The target was lactoylglutathione lyase from Alphaproteobacteria.

Target sequence: MKPRLRHIALRVKDLEASATFYESVFGFERVGREEIPIGAAVYLSDGVINLALLNYYGQEGAASEGAADTAGTDHFGVQVDDIDAMREVIESSGGTFYFDLGDTRKGNFERKFKDPDGIVFDISHHGWLGTDSRRTEGESQ

Starting minibinder sequence: PTAKELVDAFFKEYGGLDDKLEAGEITEDEFEDAASELVEEYMAIFVKNKELFIPMSYKDLKKMFLDVAKEHGVEGENLYHKFFSF

Predicted starting complex, target first:
Amino acid sequence: MKPRLRHIALRVKDLEASATFYESVFGFERVGREEIPIGAAVYLSDGVINLALLNYYGQEGAASEGAADTAGTDHFGVQVDDIDAMREVIESSGGTFYFDLGDTRKGNFERKFKDPDGIVFDISHHGWLGTDSRRTEGESQ
Amino acid sequence: PTAKELVDAFFKEYGGLDDKLEAGEITEDEFEDAASELVEEYMAIFVKNKELFIPMSYKDLKKMFLDVAKEHGVEGENLYHKFFSF
């Protein structure tokens, strides 16, 4: 399949208020949540794209270097078929490997890069919660 | 306990797995399974004790984590992100 934009992450100042805003305005559904020691995430979706809302508890995250406690776009994610082949394409095109989360607790695989301007994005062969390409327990077409 | 003490406990166990792999006492598959379980266990511990981590600046937290990893002979960069990144 062609690479597909599947994930956009926003840093927000109040997770619940922002989640309610997007639910009320656009009818997005809550499809999950996650917590790490320095932050929390609420995952929304329109059935096509995963919209992640992130709050790092006043800290910066890996995609917000030097911009602690700010709101804004954090990173985005692209679903690809072959993450190793895509890494070669990215690096030969001016992108830079950042870090590899590998398998996550939710069974996602996320490998992170920076574009030539330092914008963080990830690639995954599994997709994200709530998206129309995400397989929960089975195969996709 | 302090944040550093919890991180030290993780690397004590993780370093032990790495030593067993290097010595040929476990396979790569056994290491990956055990390491994955250990990361899940300590993620739950760190989240339960998040009040120990939240007051640290990102820079100080990352430096402390990587310094502890180095003390145990472990490369810490990707492990840091497994615990502290989305």
């Amino acid at each position: 399949m062609k690479p597909r934009l599947r994930h956009i992450a926003l840093r927000v100042k109040d997770l619940e208020a922002s989640a309610t805003f997007y639910e009320s305005v656009f009818g997005f559904e809550r499809v999950g949540r996650e917590e790490i020691p320095i932050g929390a995430a609420v995952y929304l979706s329109d059935g096509v794209i995963n919209l992640a809302l992130l709050n790092y508890y006043g800290q910066e995250g890996a995609a917000s270097e030097g911009a602690a406690d700010t709101a804004g776009t954090d990173h985005f994610g692209v679903q690809v078929d072959d993450i190793d082949a895509m890494r070669e394409v990215i690096e030969s095109s001016g992108g830079t490997f950042y870090f590899d989360l590998g398998d996550t607790r939710k069974g996602n695989f996320e490998r992170k890069f920076k574009d030539p301007d330092g914008i963080v994005f990830d690639i995954s062969h599994h997709g994200w919660l709530g998206t129309d390409s995400r397989r929960t327990e089975g195969e996709s077409q | 306990p302090t944040a550093k003490e919890l991180v030290d406990a993780f690397f004590k166990e993780y370093g032990g797995l790495d030593d067993k792999l290097e010595a040929g006492e476990i396979t790569e598959d056994e290491f990956e399974d055990a390491a994955s379980e250990l990361v899940e266990e300590y993620m739950a511990i760190f989240v339960k004790n998040k009040e120990l981590f939240i007051p640290m600046s990102y820079k100080d937290l990352k430096k402390m984590f990587l310094d502890v990893a180095k003390e145990h002979g472990v490369e810490g960069e990707n492990l840091y992100h497994k615990f502290f990144s989305f």

All structures and effects on binding described here were predicted by computation, not measured.

## Candidate 1: The C-terminus

The mutations p.Ser85Leu + p.Phe86Val were disfavored by the calculation, so the starting design remained the template, the best design so far. The binder's terminal Phe86 had nestled among target Glu34, Ile36, Gly39, Ala40, Ala41, Leu54 and Tyr56. Valine reached only Ile36, Leu54 and Tyr56, and its backbone hydrogen bond moved from target Lys112 to Tyr56. Leu85 kept target Phe99 and added Ser64 and Arg105. An underfilled pocket at position 86 was a plausible cause, although neither mutation was tested alone.

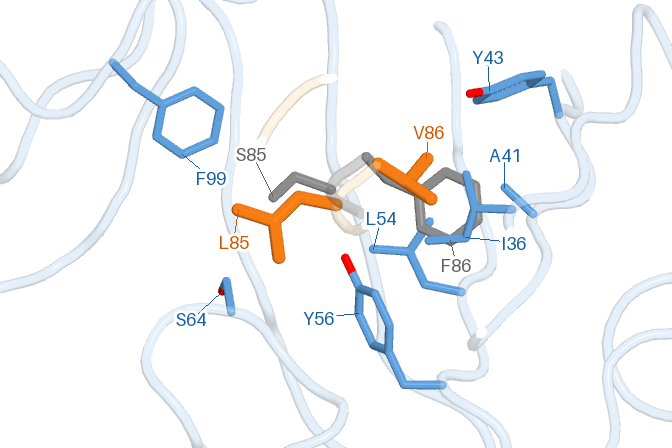
Mutations p.Ser85Leu + p.Phe86Val, with old side chains gray, new ones orange, and target residues including Ile36, Leu54, Tyr56 and Phe99 blue. Only one of the repeated predictions is pictured each time, with dashes for its possible hydrogen bonds; the description keeps to bonds found in a majority of the models.

## Candidate 2: Helices 3 and 4

With p.Tyr58Phe + p.Lys82Glu, the ranking was essentially unchanged, and the template stayed. Binder Tyr58 had lain against target Ile38, Glu60 and Gly61, with a backbone hydrogen bond to Gln59; phenylalanine met only Glu65. Glu82 hydrogen-bonded to target Gly102, Thr104 and Arg105, whereas lysine had merely grazed Leu101. Gains and losses may have canceled.

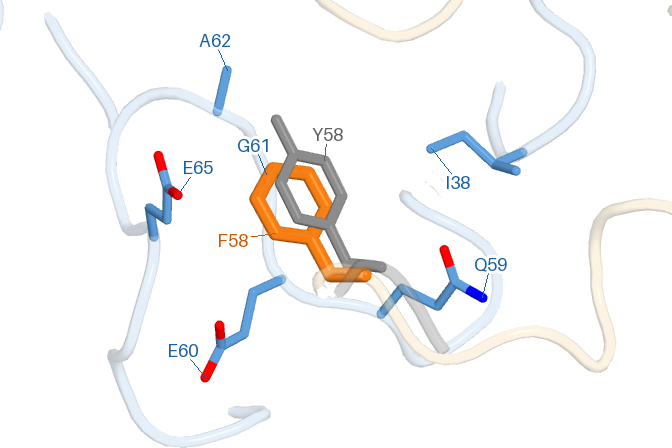
Mutation p.Tyr58Phe beside target Ile38, Gln59, Glu60, Gly61 and Glu65.

## Candidate 3: A carboxylate in helix 2

The mutation p.Met43Asp was computed to be neutral and was not retained. Methionine had rested on target Ile36, Pro37 and Arg105, while the shorter, charged aspartate made no lasting contact. This packing therefore appeared dispensable.

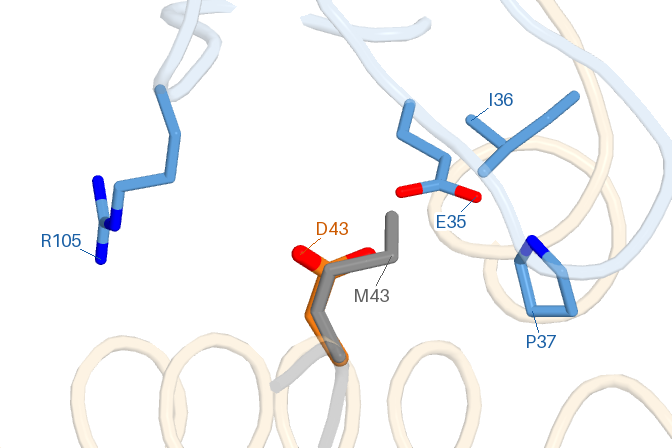
Mutation p.Met43Asp near target Glu35, Ile36, Pro37 and Arg105.

## Candidate 4: A ring at position 43

Substitution by p.Met43Phe ranked about level with the template, which stayed. The ring kept target Ile36 and Arg105 but lost Pro37. Together with the aspartate result, this suggested a position tolerant of both bulk and charge.

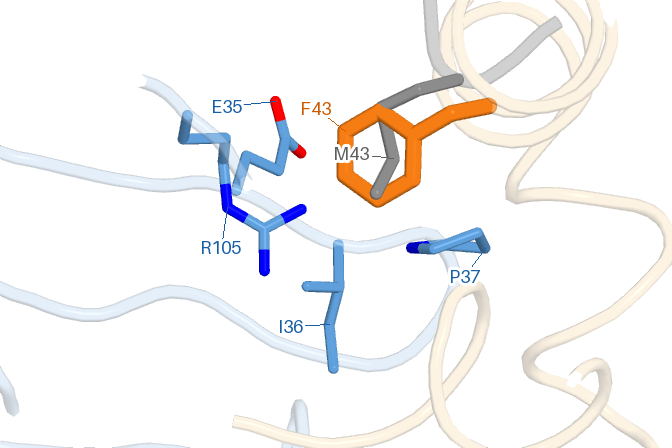
Mutation p.Met43Phe with target Glu35, Ile36, Pro37 and Arg105.

## Candidate 5: The end of helix 2

The calculation strongly favored p.Pro55Ala, and this candidate became the template. Proline had only brushed target Gln59, alanine made no persistent contact, and binder Leu61 lost its packing against target Ile38. The contacts thus did not explain the gain. Proline lacks an amide hydrogen and restricts the backbone, so alanine may have let the helix end more comfortably.

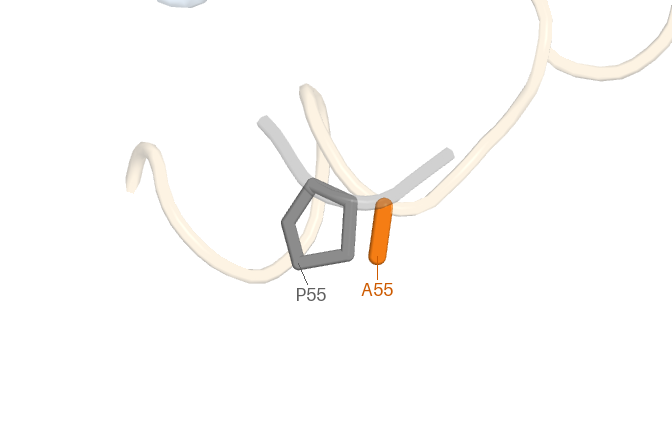
Mutation p.Pro55Ala, with no target residue close enough to be drawn.

## Candidate 6: Valine in helix 2

No appreciable change in affinity was expected from p.Ile54Val, and isoleucine was kept. One carbon smaller, valine gave up target Ile38 but preserved the packing on Tyr57 and the backbone hydrogen bond to Gln59, which apparently sufficed.

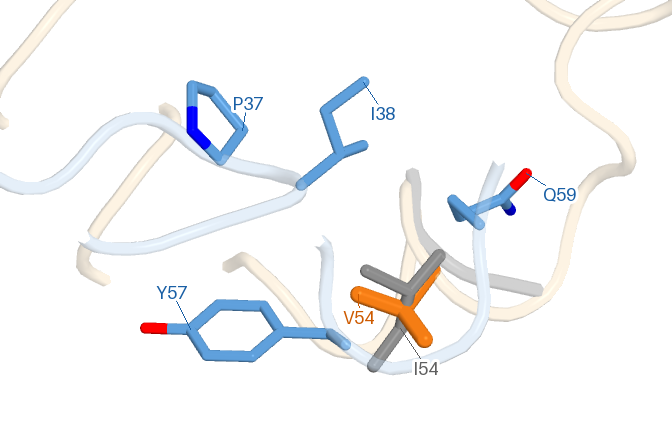
Mutation p.Ile54Val beside target Pro37, Ile38, Tyr57 and Gln59.

## Candidate 7: Two tryptophans

The pair p.Lys82Trp + p.Phe86Trp ranked lower and was discarded. In this template, binder Lys82 hydrogen-bonded to the backbone of target Leu101; Trp82 instead engaged target Thr104 and Arg105. Trp86 retained the terminal contacts except that with target Glu34. The larger indole may have fitted the pocket less well, but its effect could not be separated from that of Trp82.

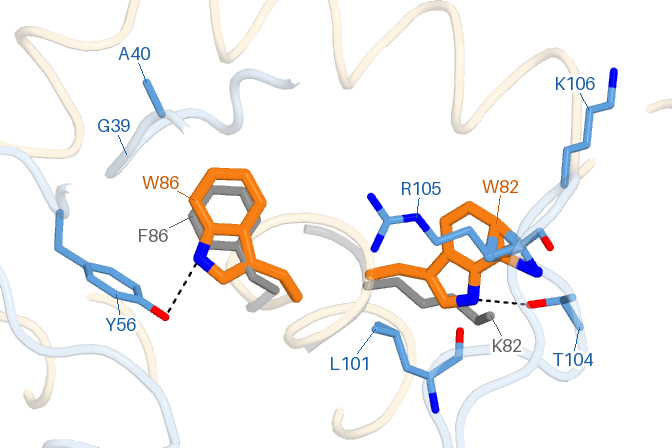
Mutations p.Lys82Trp + p.Phe86Trp among target Gly39, Ala40, Tyr56, Leu101, Thr104 and Arg105.

## Candidate 8: A loop and helix 4

The calculation was indifferent to p.Met56Ser + p.Lys82Tyr, and neither was carried forward. In the binder loop, Ser56 made a backbone hydrogen bond to target Gln59, which methionine had scarcely reached. Tyr82 exchanged target Leu101 for Thr104 and Arg105, while binder Asn78 lost its bond to the backbone of target Asp100. The contacts shifted without evident net benefit.

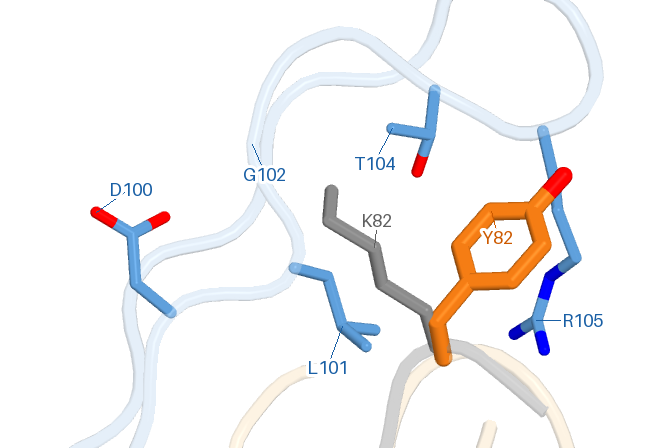
Mutation p.Lys82Tyr near target Asp100, Leu101, Thr104 and Arg105.

## Candidate 9: Helices 1 and 4

Together, p.Phe10Tyr + p.Lys82Asn were expected to enhance affinity, and both entered the template. Binder position 10 had no stable target contact before or after. Asn82 gave up the bond to target Leu101 and only skimmed that region, and binder Asn78 lost its bond to target Asp100.

Elsewhere, however, Glu32 and Asp33 in binder helix 2 formed salt bridges with target Arg105. Pairing these carboxylates with the positive guanidinium group may have supplied the gain, an indirect effect that could not be assigned to either mutation.

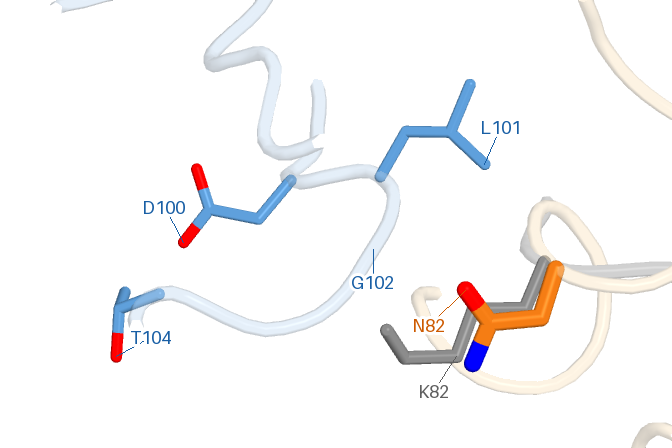
Mutation p.Lys82Asn beside target Asp100, Leu101, Gly102 and Thr104.

## Candidate 10: Helices 2 and 3

The combination p.Lys50Gln + p.Tyr58Leu was computed to be unfavorable and was dropped. Neutral Gln50 replaced the salt bridge to target Glu35 with a hydrogen bond, adding contacts with target Ile36 and Tyr57. Leu58 largely withdrew from target Ile38 and the Gln59 loop, which tyrosine had covered. Losing the charge pair, the broad ring or both could have been responsible.

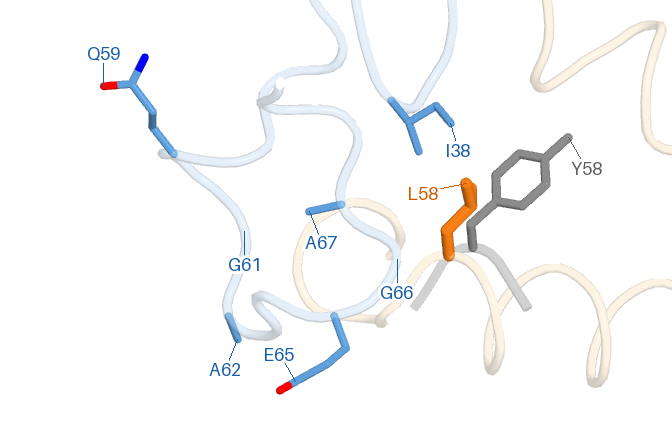
Mutation p.Tyr58Leu with target Ile38, Gln59, Glu65 and Ala67.

## Candidate 11: Glycine in helix 2

The p.Phe53Gly candidate ranked far lower, leaving the template in place. Phenylalanine had packed against target Pro37, whose ring suits an aromatic partner; glycine hardly touched it. Binder Lys50 also lost that proline, and the salt bridges to target Arg105 disappeared, although new hydrogen bonds formed elsewhere. Glycine probably cost both nonpolar packing and helix stability.

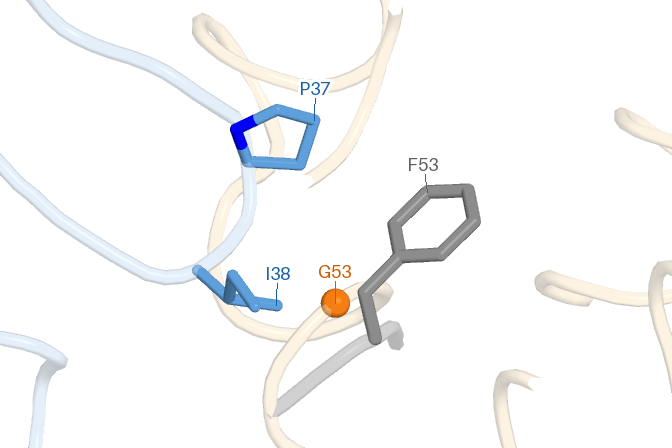
Mutation p.Phe53Gly next to target Pro37 and Ile38.

## Candidate 12: Two glutamates

Predicted affinity hardly moved with p.Glu22Lys + p.Glu37Ala, and the template was kept. These binder positions, in helices 1 and 2, had no sustained target contact in either form, which probably explained why their charges mattered little.

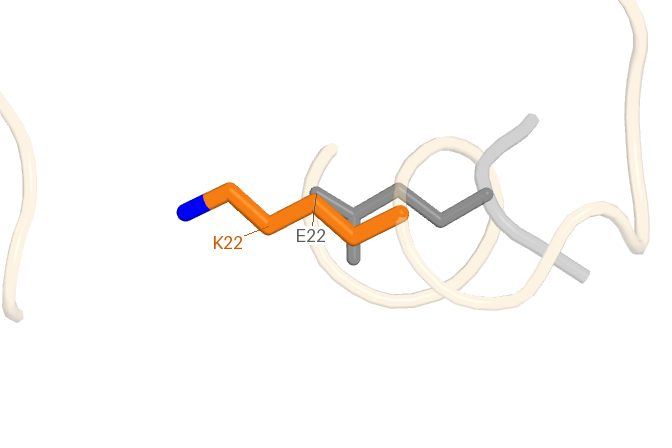
Mutation p.Glu22Lys, with no target residue near enough to appear.

## Candidate 13: Neighbors in helix 2

The calculation strongly disfavored p.Phe53Arg + p.Ile54Tyr, and neither was adopted. Arg53 kept target Pro37, reached Tyr57 and Gln59, and formed a salt bridge with Glu35, but binder Lys50 lost its own bridge to that glutamate. Tyr54 lost isoleucine's hold on target Tyr57 and Gln59, and the bridges to target Arg105 vanished. The new ion pair seemed merely to replace an old one, without offsetting these losses.

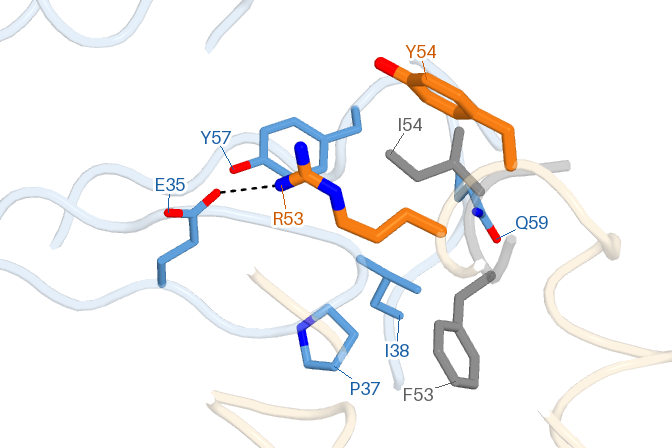
Mutations p.Phe53Arg + p.Ile54Tyr among target Glu35, Pro37, Tyr57 and Gln59.

## Candidate 14: A terminal methionine

The mutation p.Phe86Met ranked alongside the template and was not kept. Methionine reproduced the pocket contacts except that with target Ala41, and preserved the backbone hydrogen bond to target Lys112. A long, flexible nonpolar chain could apparently stand in for the ring.

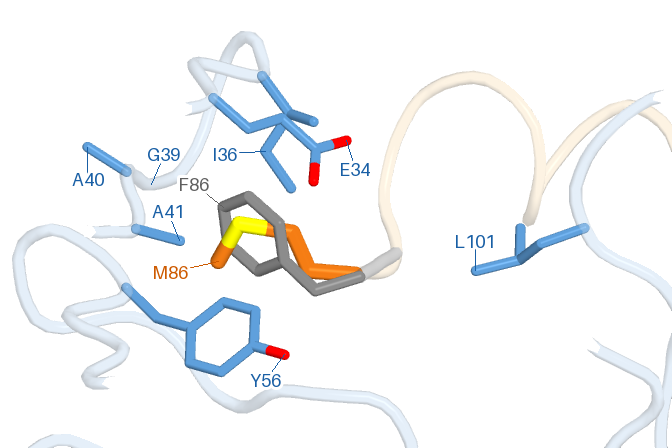
Mutation p.Phe86Met with target Glu34, Ile36, Ala40, Ala41 and Tyr56.

## Candidate 15: Alanine at position 54

On its own, p.Ile54Ala was expected to reduce affinity greatly, so isoleucine stayed. Alanine kept the backbone hydrogen bond to target Gln59 but no longer reached Tyr57, and binder Tyr58 lost its own bond to Gln59. Since valine had been tolerated, the position seemed to need enough aliphatic bulk to meet the target's aromatic ring.

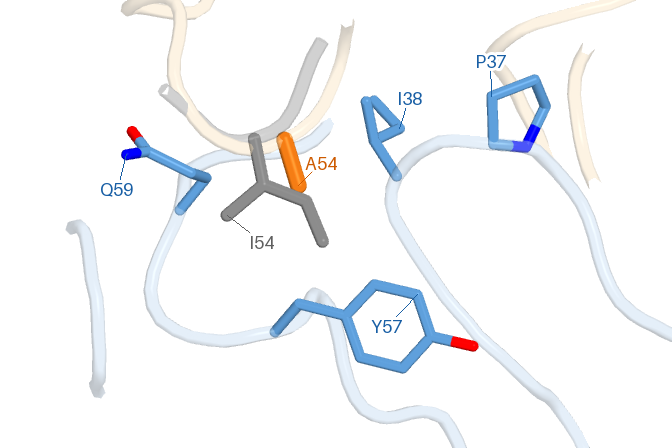
Mutation p.Ile54Ala near target Pro37, Ile38, Tyr57 and Gln59.

## Candidate 16: Arginine in helix 3

With p.Tyr58Arg, the design ranked lower and was set aside. Arginine retained target Ile38 and bonded to the backbone of target Tyr57, but relinquished Gln59, Glu60, Gly61 and Glu65. Binder Ile54 and Met56 also lost their backbone hydrogen bonds to target Gln59. No salt bridge formed despite the nearby glutamates, suggesting that tyrosine's fit mattered more than a complementary charge.

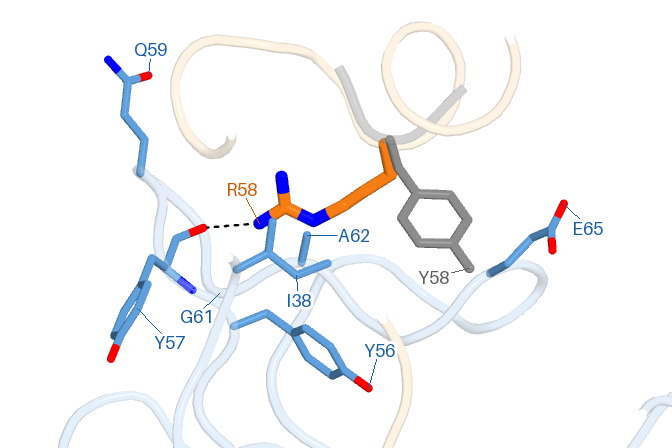
Mutation p.Tyr58Arg beside target Ile38, Tyr57, Gln59 and Glu65.

## The resulting design and the target's preferences

The best design was candidate 9, carrying p.Phe10Tyr + p.Pro55Ala + p.Lys82Asn. It ranked far higher than the start, and its interface was predicted with confidence.

Final sequence: PTAKELVDAYFKEYGGLDDKLEAGEITEDEFEDAASELVEEYMAIFVKNKELFIAMSYKDLKKMFLDVAKEHGVEGENLYHNFFSF

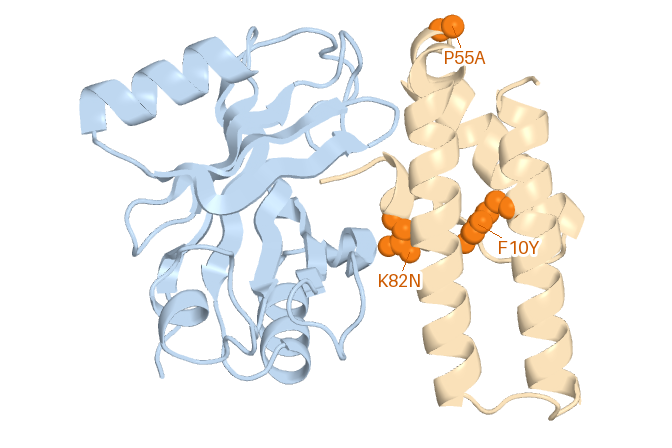
The final complex, with the target pale blue, the binder pale orange, and side chains differing from the start as orange spheres.

The predictions favored a binder that packed around target Ile36, Pro37 and Ile38 and held the Tyr57–Gln59 loop. The clearest preferences were Phe53 against target Pro37, isoleucine or valine at binder position 54 against target Tyr57, and Tyr58 along the loop. The pocket around binder position 86 accepted phenylalanine or methionine. Salt bridges accompanied this packing, from binder Lys50 to target Glu35 and from binder Glu32 and Asp33 to target Arg105. With little direct contact, binder Ala55 was strongly favored over proline, and Tyr10 and Asn82 were favored as a pair.

Binder position 43 was permissive, as were 22 and 37 when changed together. The predictions argued against glycine at 53, alanine at 54 and arginine at 58. On the less certain evidence of paired mutations, they also discouraged Gln50, Arg53, Tyr54, Leu58, and valine or tryptophan at the binder's C-terminus.